# A minibinder on the strand edge of an IS110 family transposase

The starting design is a 94-residue minibinder that lays its third strand alongside a strand of its target, an IS110 family transposase from Oxalobacteraceae, possibly one domain of it.

Target sequence: SEEDKMQVWYLGIDVAKAKVDCALRQPDGKHKHKVFDNNRSGFEELHQWLLEREVTELHVCMEATGVYWENIAEYLANQGYVV

Starting design: NNLNEYFSPKFFEELEKVARKLAGEKNIKVEEDKNGNTIVRVKNGFSRKQLEKLLERFPFLKKLLEQPSVQVIIRKHYTLLISKEGRFILRRKR

Computed backbone of the complex, before any changes:
């Protein structure tokens, strides 16, 4: 079925106080990189960046650096990707 | 093996059940949003012992949390945030 051919995208995030550095791994193995502010506006830009690429299933990984990861992790978890 | 094999609807259903049991009602917050999604949050996060018991039940998650220590898994009907410090949020999507 079409679902058996779905590919999961991967997003590695290097989190800092003011910025999040995102590395998106495409299904073909190529990476795209972009930096966003570590705030709501930056998270919304990241969300649009993912939507432009039609990402629907995603596996996000990051290290816990202080408390700076909590907002972006909760933002991504709460998106639910209701489009 | 295929990540979709591990993150099936049955996996998320069982994970929710075990997480609610381990956290107990006083440390669990269950909400429903306007779209019918259910959000299950362990309010203060799992204790070390609770997380250990969860990961013993779900050894694939234990392996994922070895590195990196924070995982957000987004699927069609479920989203999970889990961390090595015990943060747990599961969103069941309509």
């Amino acid at each position: 079925s079409e679902e058996d051919k779905m590919q999961v995208w991967y997003l590695g995030i290097d989190v800092a106080k003011a910025k999040v550095d995102c590395a998106l791994r495409q299904p073909d193995g190529k990476h795209k990189h972009k930096v966003f502010d570590n705030n709501r506006s930056g998270f919304e830009e990241l969300h649009q960046w993912l939507l432009e690429r039609e990402v629907t299933e995603l596996h996000v990984c990051m290290e816990a650096t202080g408390v700076y990861w909590e907002n972006i992790a909760e933002y991504l978890a709460n998106q639910g990707y209701v489009v | 093996n295929n990540l979709n094999e591990y993150f099936s609807p049955k996996f998320f259903e069982e994970l929710e059940k075990v997480a609610r049991k381990l956290a107990g009602e006083k440390n669990i917050k269950v909400e429903e949003d306007k779209n019918g999604n259910t959000i299950v949050r362990v309010k203060n996060g799992f204790s070390r012992k609770q997380l250990e018991k969860l990961l013993e039940r779900f050894p694939f998650l234990k392996k994922l949390l070895e590195q990196p220590s924070v995982q957000v898994i987004i699927r069609k009907h479920y989203t999970l945030l889990i961390s090595k410090e015990g943060r747990f949020i599961l969103r069941r999507k309509r």

Binder V70, V72 and I74 form backbone hydrogen bonds with target M62, V60 and L58. The binder's fourth and fifth strands cover a target helix, where binder R87 pairs with target E70 and E74.

All structures and binding outcomes here are computed, not measured. Each step makes one or more swaps in the template, meaning the best design so far.

## The paired strand and its approach

Would the binder bind better or worse after N4D+K34P+V72I?

Result: Better, by prediction, and this becomes the template. I72 keeps valine's backbone pairing and its packing against target V60, A73, L76 and A77, with an extra carbon that may fill the space better. D4 settles against target V8, while position 34 makes no lasting contact. This step cannot apportion the credit.

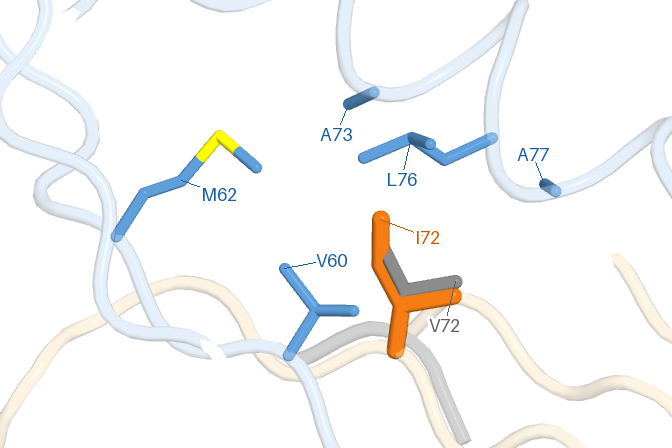
V72I beside target V60, M62, A73, L76 and A77, with the old side chain gray, the new one orange and target residues blue. These views use one predicted model apiece and draw its polar contacts as dashes; the text counts only contacts that most of the models share.

Would P68S leave the binder binding any differently from the template?

Result: Yes, more strongly in the model, and the swap is kept. In the loop before the paired strand, proline touches target C61 and M62, but serine only C61. Contacts do not explain the gain; a more flexible loop may let the strand settle.

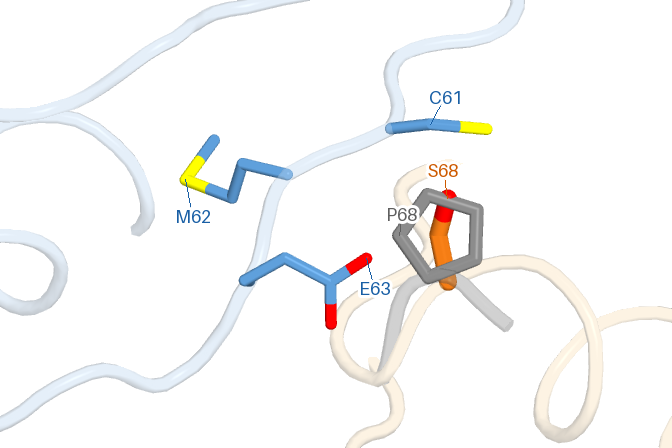
P68S with target C61, M62 and E63.

In which direction does I74L+S83L shift affinity?

Result: Downward; predicted affinity drops sharply. L74 retains isoleucine's contacts with target L58 and Y81, and L83 packs against target W69, which serine only grazes. However, binder R41 and R87 both lose their salt bridges to target E74. Either swap could be responsible.

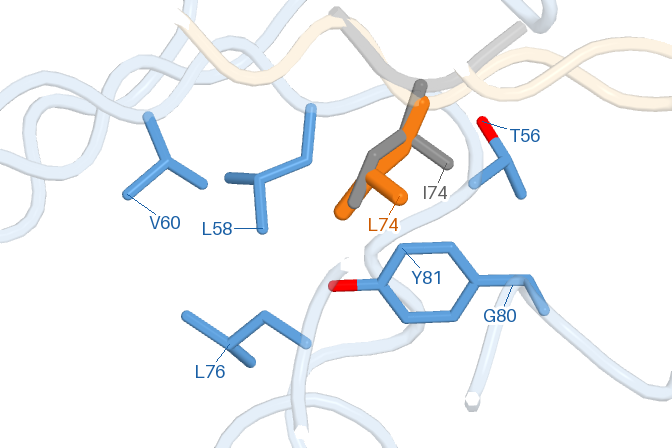
I74L with target L58, Y81 and nearby residues.

Suppose S69I were present. Would this be a poorer binder?

Result: Yes, a poorer one is predicted. Serine's hydrogen bonds to target E63 and A64 give way to packing on target A64 and W69, and binder V70 loses touch with that alanine. The branched side chain may crowd this end of the strand.

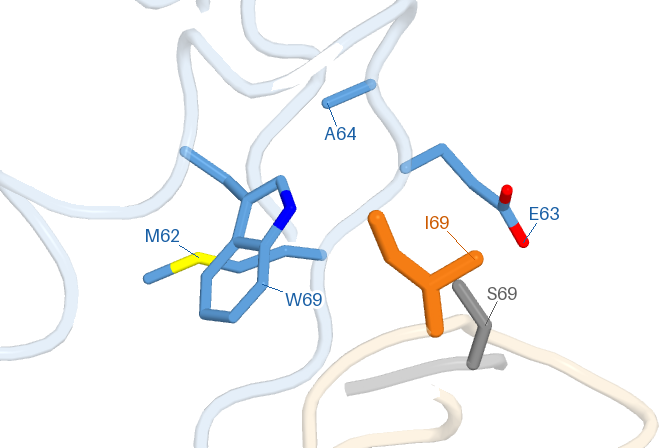
S69I with target M62, E63, A64 and W69.

Does Q67N+I74M make the binder stickier?

Result: No, it is modelled as far less sticky. Position 67 only brushes target E63 either way. M74 adds target L76 to isoleucine's contacts, but binder S69 loses its hydrogen bonds to target E63. Flexible methionine may brace the strand less well, though it is not tested alone.

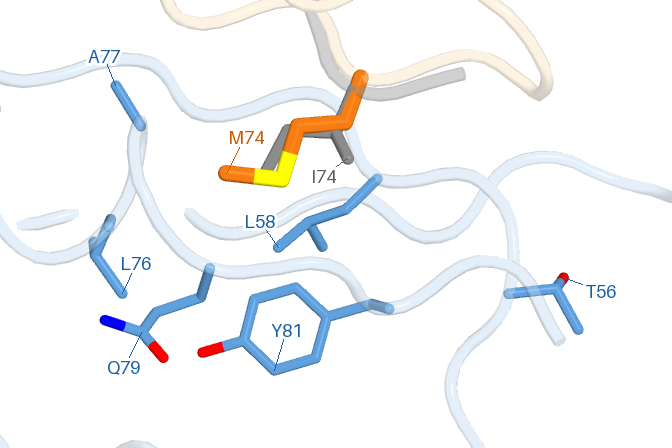
I74M with target L58, L76, Y81 and nearby residues.

Does binding rise after S69Q+R87N+R91K?

Result: No, computed binding falls steeply. Q69 loses serine's side-chain hydrogen bond to target E63. Neutral N87 still touches target W69 but cannot replace arginine's salt bridge to target E74, and K91 scarcely reaches target N78, where arginine packs. All three losses may contribute.

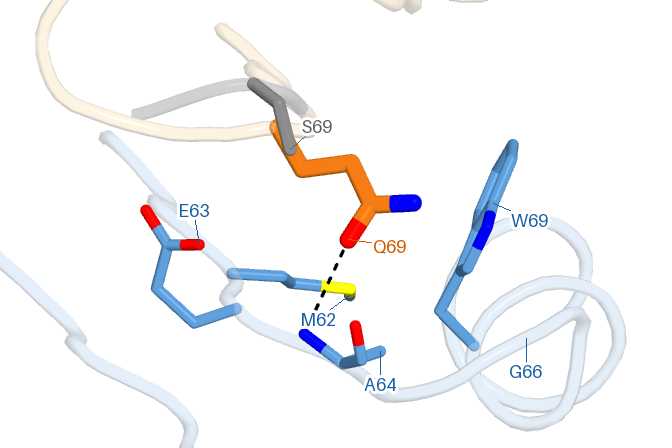
S69Q with target M62, E63, A64, G66 and W69.

Would the binder bind better or worse after I72V?

Result: Worse, the model suggests. Valine keeps the pairing with target V60 and even touches target L76, which this template's isoleucine does not, so contacts alone miss the reason. This lone reversal does support isoleucine's part in the first gain, perhaps through fuller hydrophobic packing.

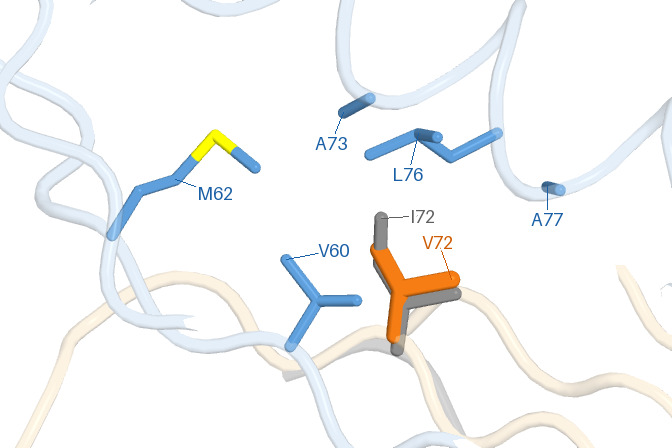
I72V with target V60, M62, A73, L76 and A77.

Would S69G change how the binder binds?

Result: No, predicted binding is essentially the same, and the template stands. Glycine keeps the backbone pairing with target M62 but gives up the hydrogen bonds to target E63 and A64. Those bonds appear dispensable, making bulk the likelier problem with S69I.

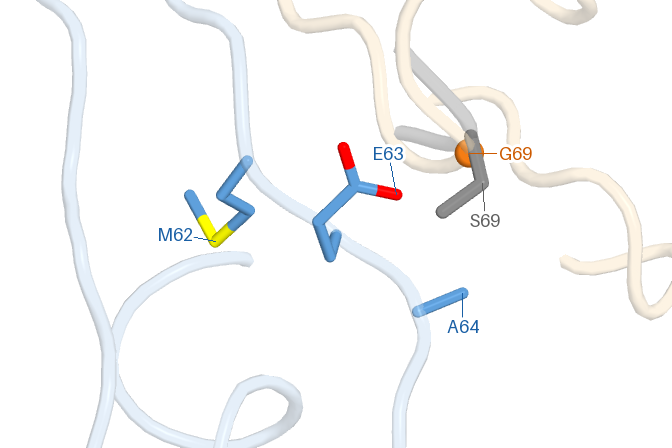
S69G with target M62, E63 and A64.

Which way does Q71Y+I74V move affinity?

Result: Downward; affinity likely drops a long way. Y71 hydrogen-bonds to target H59, as glutamine does, and adds packing there and on target C61. The shorter V74 holds target L58 but no longer reaches target Y81, while binder L64 loses target H59. Lost hydrophobic cover is a plausible cause, though the swaps are not separated.

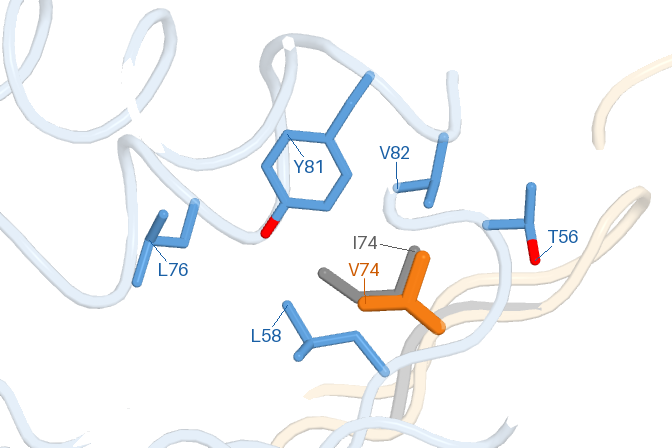
I74V with target L58, Y81 and nearby residues.

## The first helix and the strand's surroundings

Suppose D4N+S69G were present. Would binding suffer?

Result: Yes, it is expected to. N4 packs on target V8 and removes a like charge near target E57, which ought to help, while G69 again sheds serine's hydrogen bonds. Since S69G alone changes little, suspicion falls on D4N or the combination, although the contacts offer no clear reason.

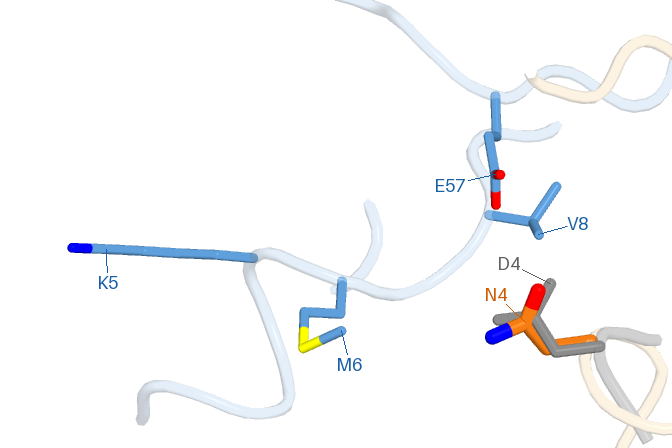
D4N with target K5, M6, V8 and E57.

Does V70I+S83M make the binder stickier?

Result: No, far less sticky in the prediction. I70 adds target E63 to valine's contacts with target M62, A64 and W69. M83 presses on the same tryptophan, which serine only skims. Two enlarged side chains may overfill this corner.

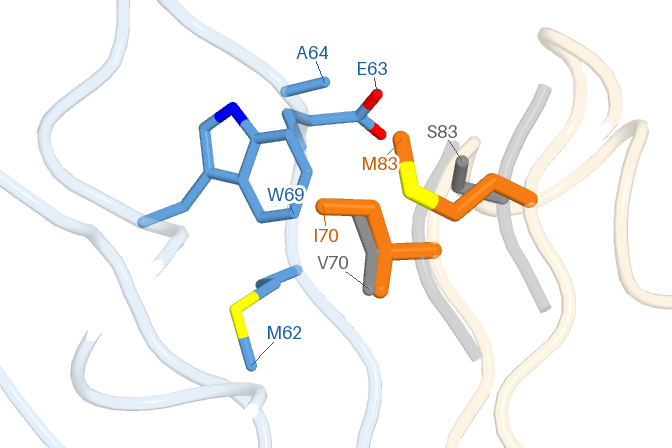
V70I and S83M with target M62, E63, A64 and W69.

Does binding rise after S68Y+I72P?

Result: No, predicted binding plunges. The complex cannot be modelled with confidence, so the new contacts are unknown. Proline lacks the backbone NH used in strand pairing and probably disrupts position 72's link to target V60, though replacing S68 beside target C61 may also matter.

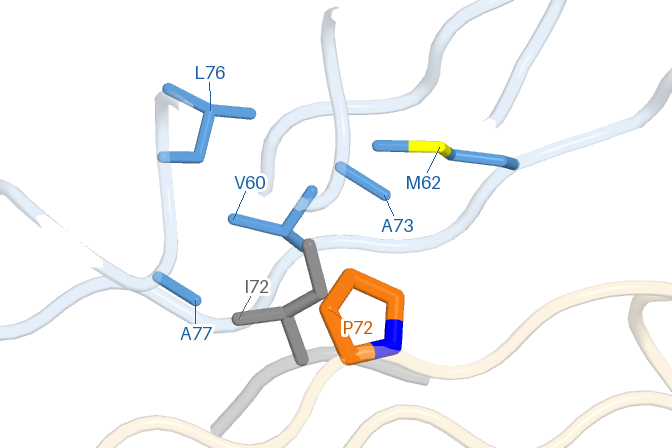
I72P with target V60, M62, A73, L76 and A77.

Would the binder bind better or worse after N1Q?

Result: Neither; it is expected to be similar, and the swap is not kept. Neither amide holds a steady contact with the target from this exposed chain end.

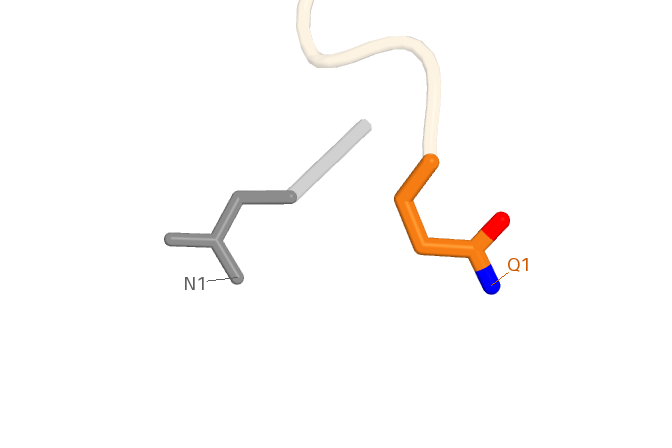
N1Q, with the old binder laid onto the new pose and no target residue close enough to draw.

Would I72M+I74F+R91K leave binding any different?

Result: Yes, weaker in the model. M72 adds target L76 to its contacts, and F74 spreads beyond target L58 and Y81 onto V60, L76 and A77. Yet K91 loses arginine's packing on target N78, and binder V70 parts from target A64. The larger residues may displace the strand, but no single swap can be blamed.

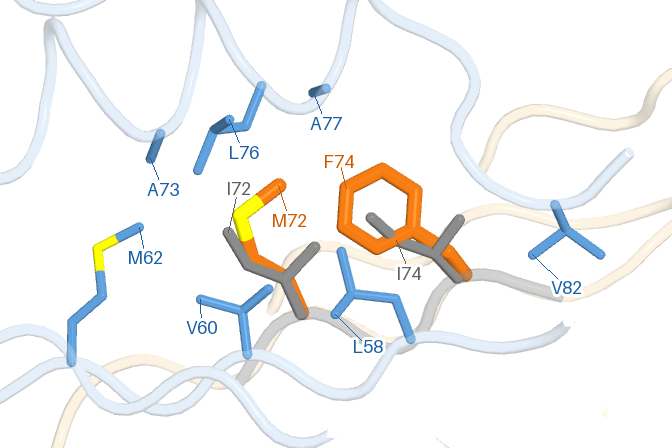
I72M and I74F with target L58, V60, L76, A77 and nearby residues.

In which direction does N1F+D4Y+L64Q shift affinity?

Result: Downward; predicted affinity drops heavily. Position 1 stays free of the target, while Y4 trades aspartate's like-charge approach to target E57 for packing on target M6, V8 and E57. Polar Q64 hardly meets target H59, where leucine packs. That loss may outweigh the new contacts.

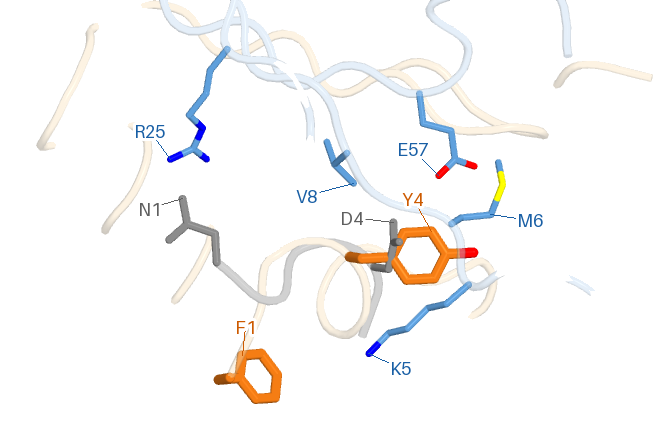
D4Y and N1F with target K5, M6, V8, R25 and E57.

## Around target H59 and the target helix

Suppose Q71R were present. Would this be a poorer binder?

Result: No, it is predicted to be about as good, and the template stays. Arginine preserves glutamine's hydrogen bond to target H59 and packs on target H59 and C61, while binder S68 loses that cysteine. The changes may cancel.

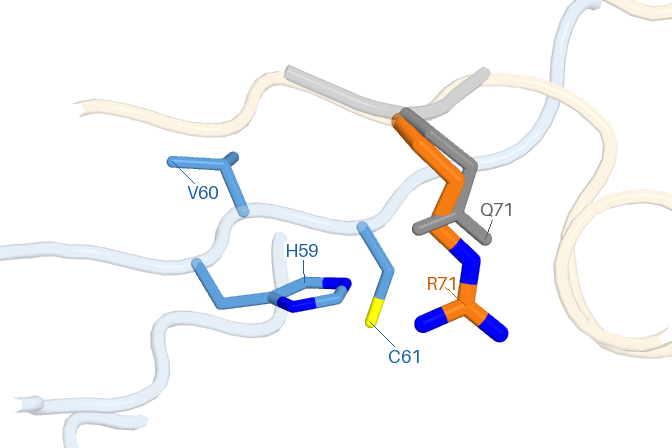
Q71R with target H59, V60 and C61.

Does S69G+Q71H make the binder stickier?

Result: Yes, stickier by prediction, and this becomes the template. G69 retains only its backbone pairing with target M62, and H71 takes over glutamine's hydrogen bond to target H59. Because S69G alone changes little, histidine or the combination probably supplies the gain. A rigid ring might hold that bond better, but no added contact explains it.

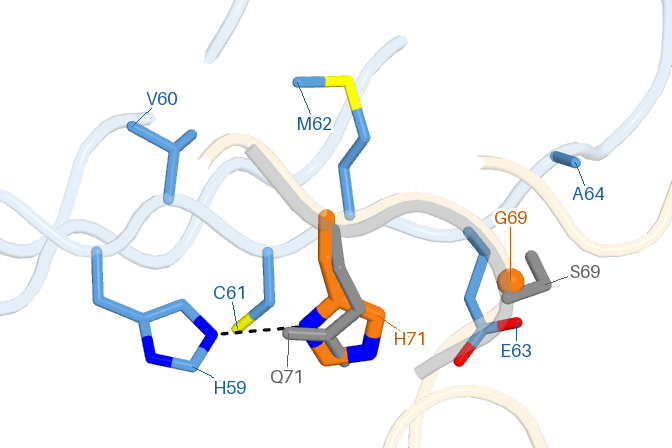
S69G and Q71H with target H59 through A64.

Does binding rise after R87I+K93W?

Result: No, computed binding falls. I87 loses arginine's packing on target W69 and salt bridge to target E74, and binder R41 loses its bridge too. W93 lacks even lysine's faint contact with target G80 and Y81. Lost charge pairing seems the likelier cause, though it is not isolated.

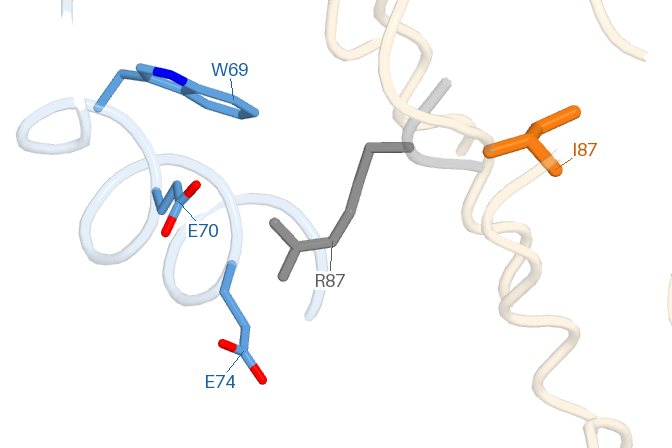
R87I with target W69, E70 and E74.

## What the target asks of a binder

The best design carries N4D+K34P+P68S+S69G+Q71H+V72I. It is predicted to bind far better than the start, with a confidently modelled interface.

Final design: NNLDEYFSPKFFEELEKVARKLAGEKNIKVEEDPNGNTIVRVKNGFSRKQLEKLLERFPFLKKLLEQSGVHIIIRKHYTLLISKEGRFILRRKR

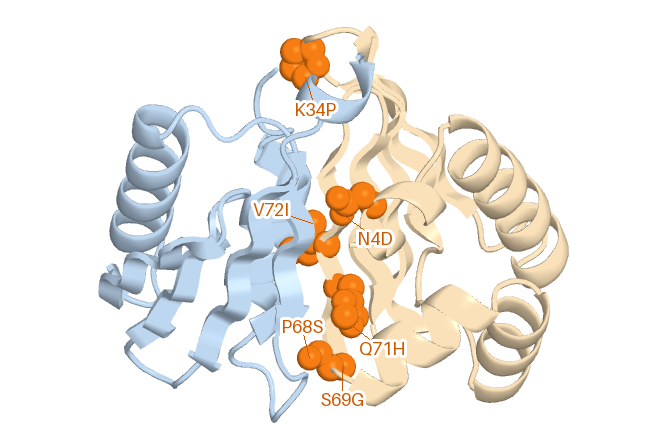
The final complex, target pale blue and binder pale orange, with side chains that differ from the start as orange spheres.

The predictions favor an unbroken binder strand paired with target L58, V60 and M62, carrying branched hydrophobic side chains: V70, I72 and I74. Isoleucine outperforms valine at 72, and every design replacing I74 fares worse, although each includes other swaps.

Leading into that strand, the models prefer serine to proline at binder 68 and a small residue at 69. Target H59 is best served by a hydrogen-bonding side chain at binder 71, histidine alongside G69, with binder L64 packed nearby. Over the target helix, the favored designs keep binder R41 and R87 against target E74, and binder R91 against target N78. Aspartate at binder 4 has more tentative support.

The predictions argue against proline within the paired strand, bulk at binder 69, and removing those arginines. Enlarging binder 70 or 83 also looks risky, on evidence from combined swaps. On this target, extra contacts often accompany weaker predicted binding, so fit appears to matter more than size.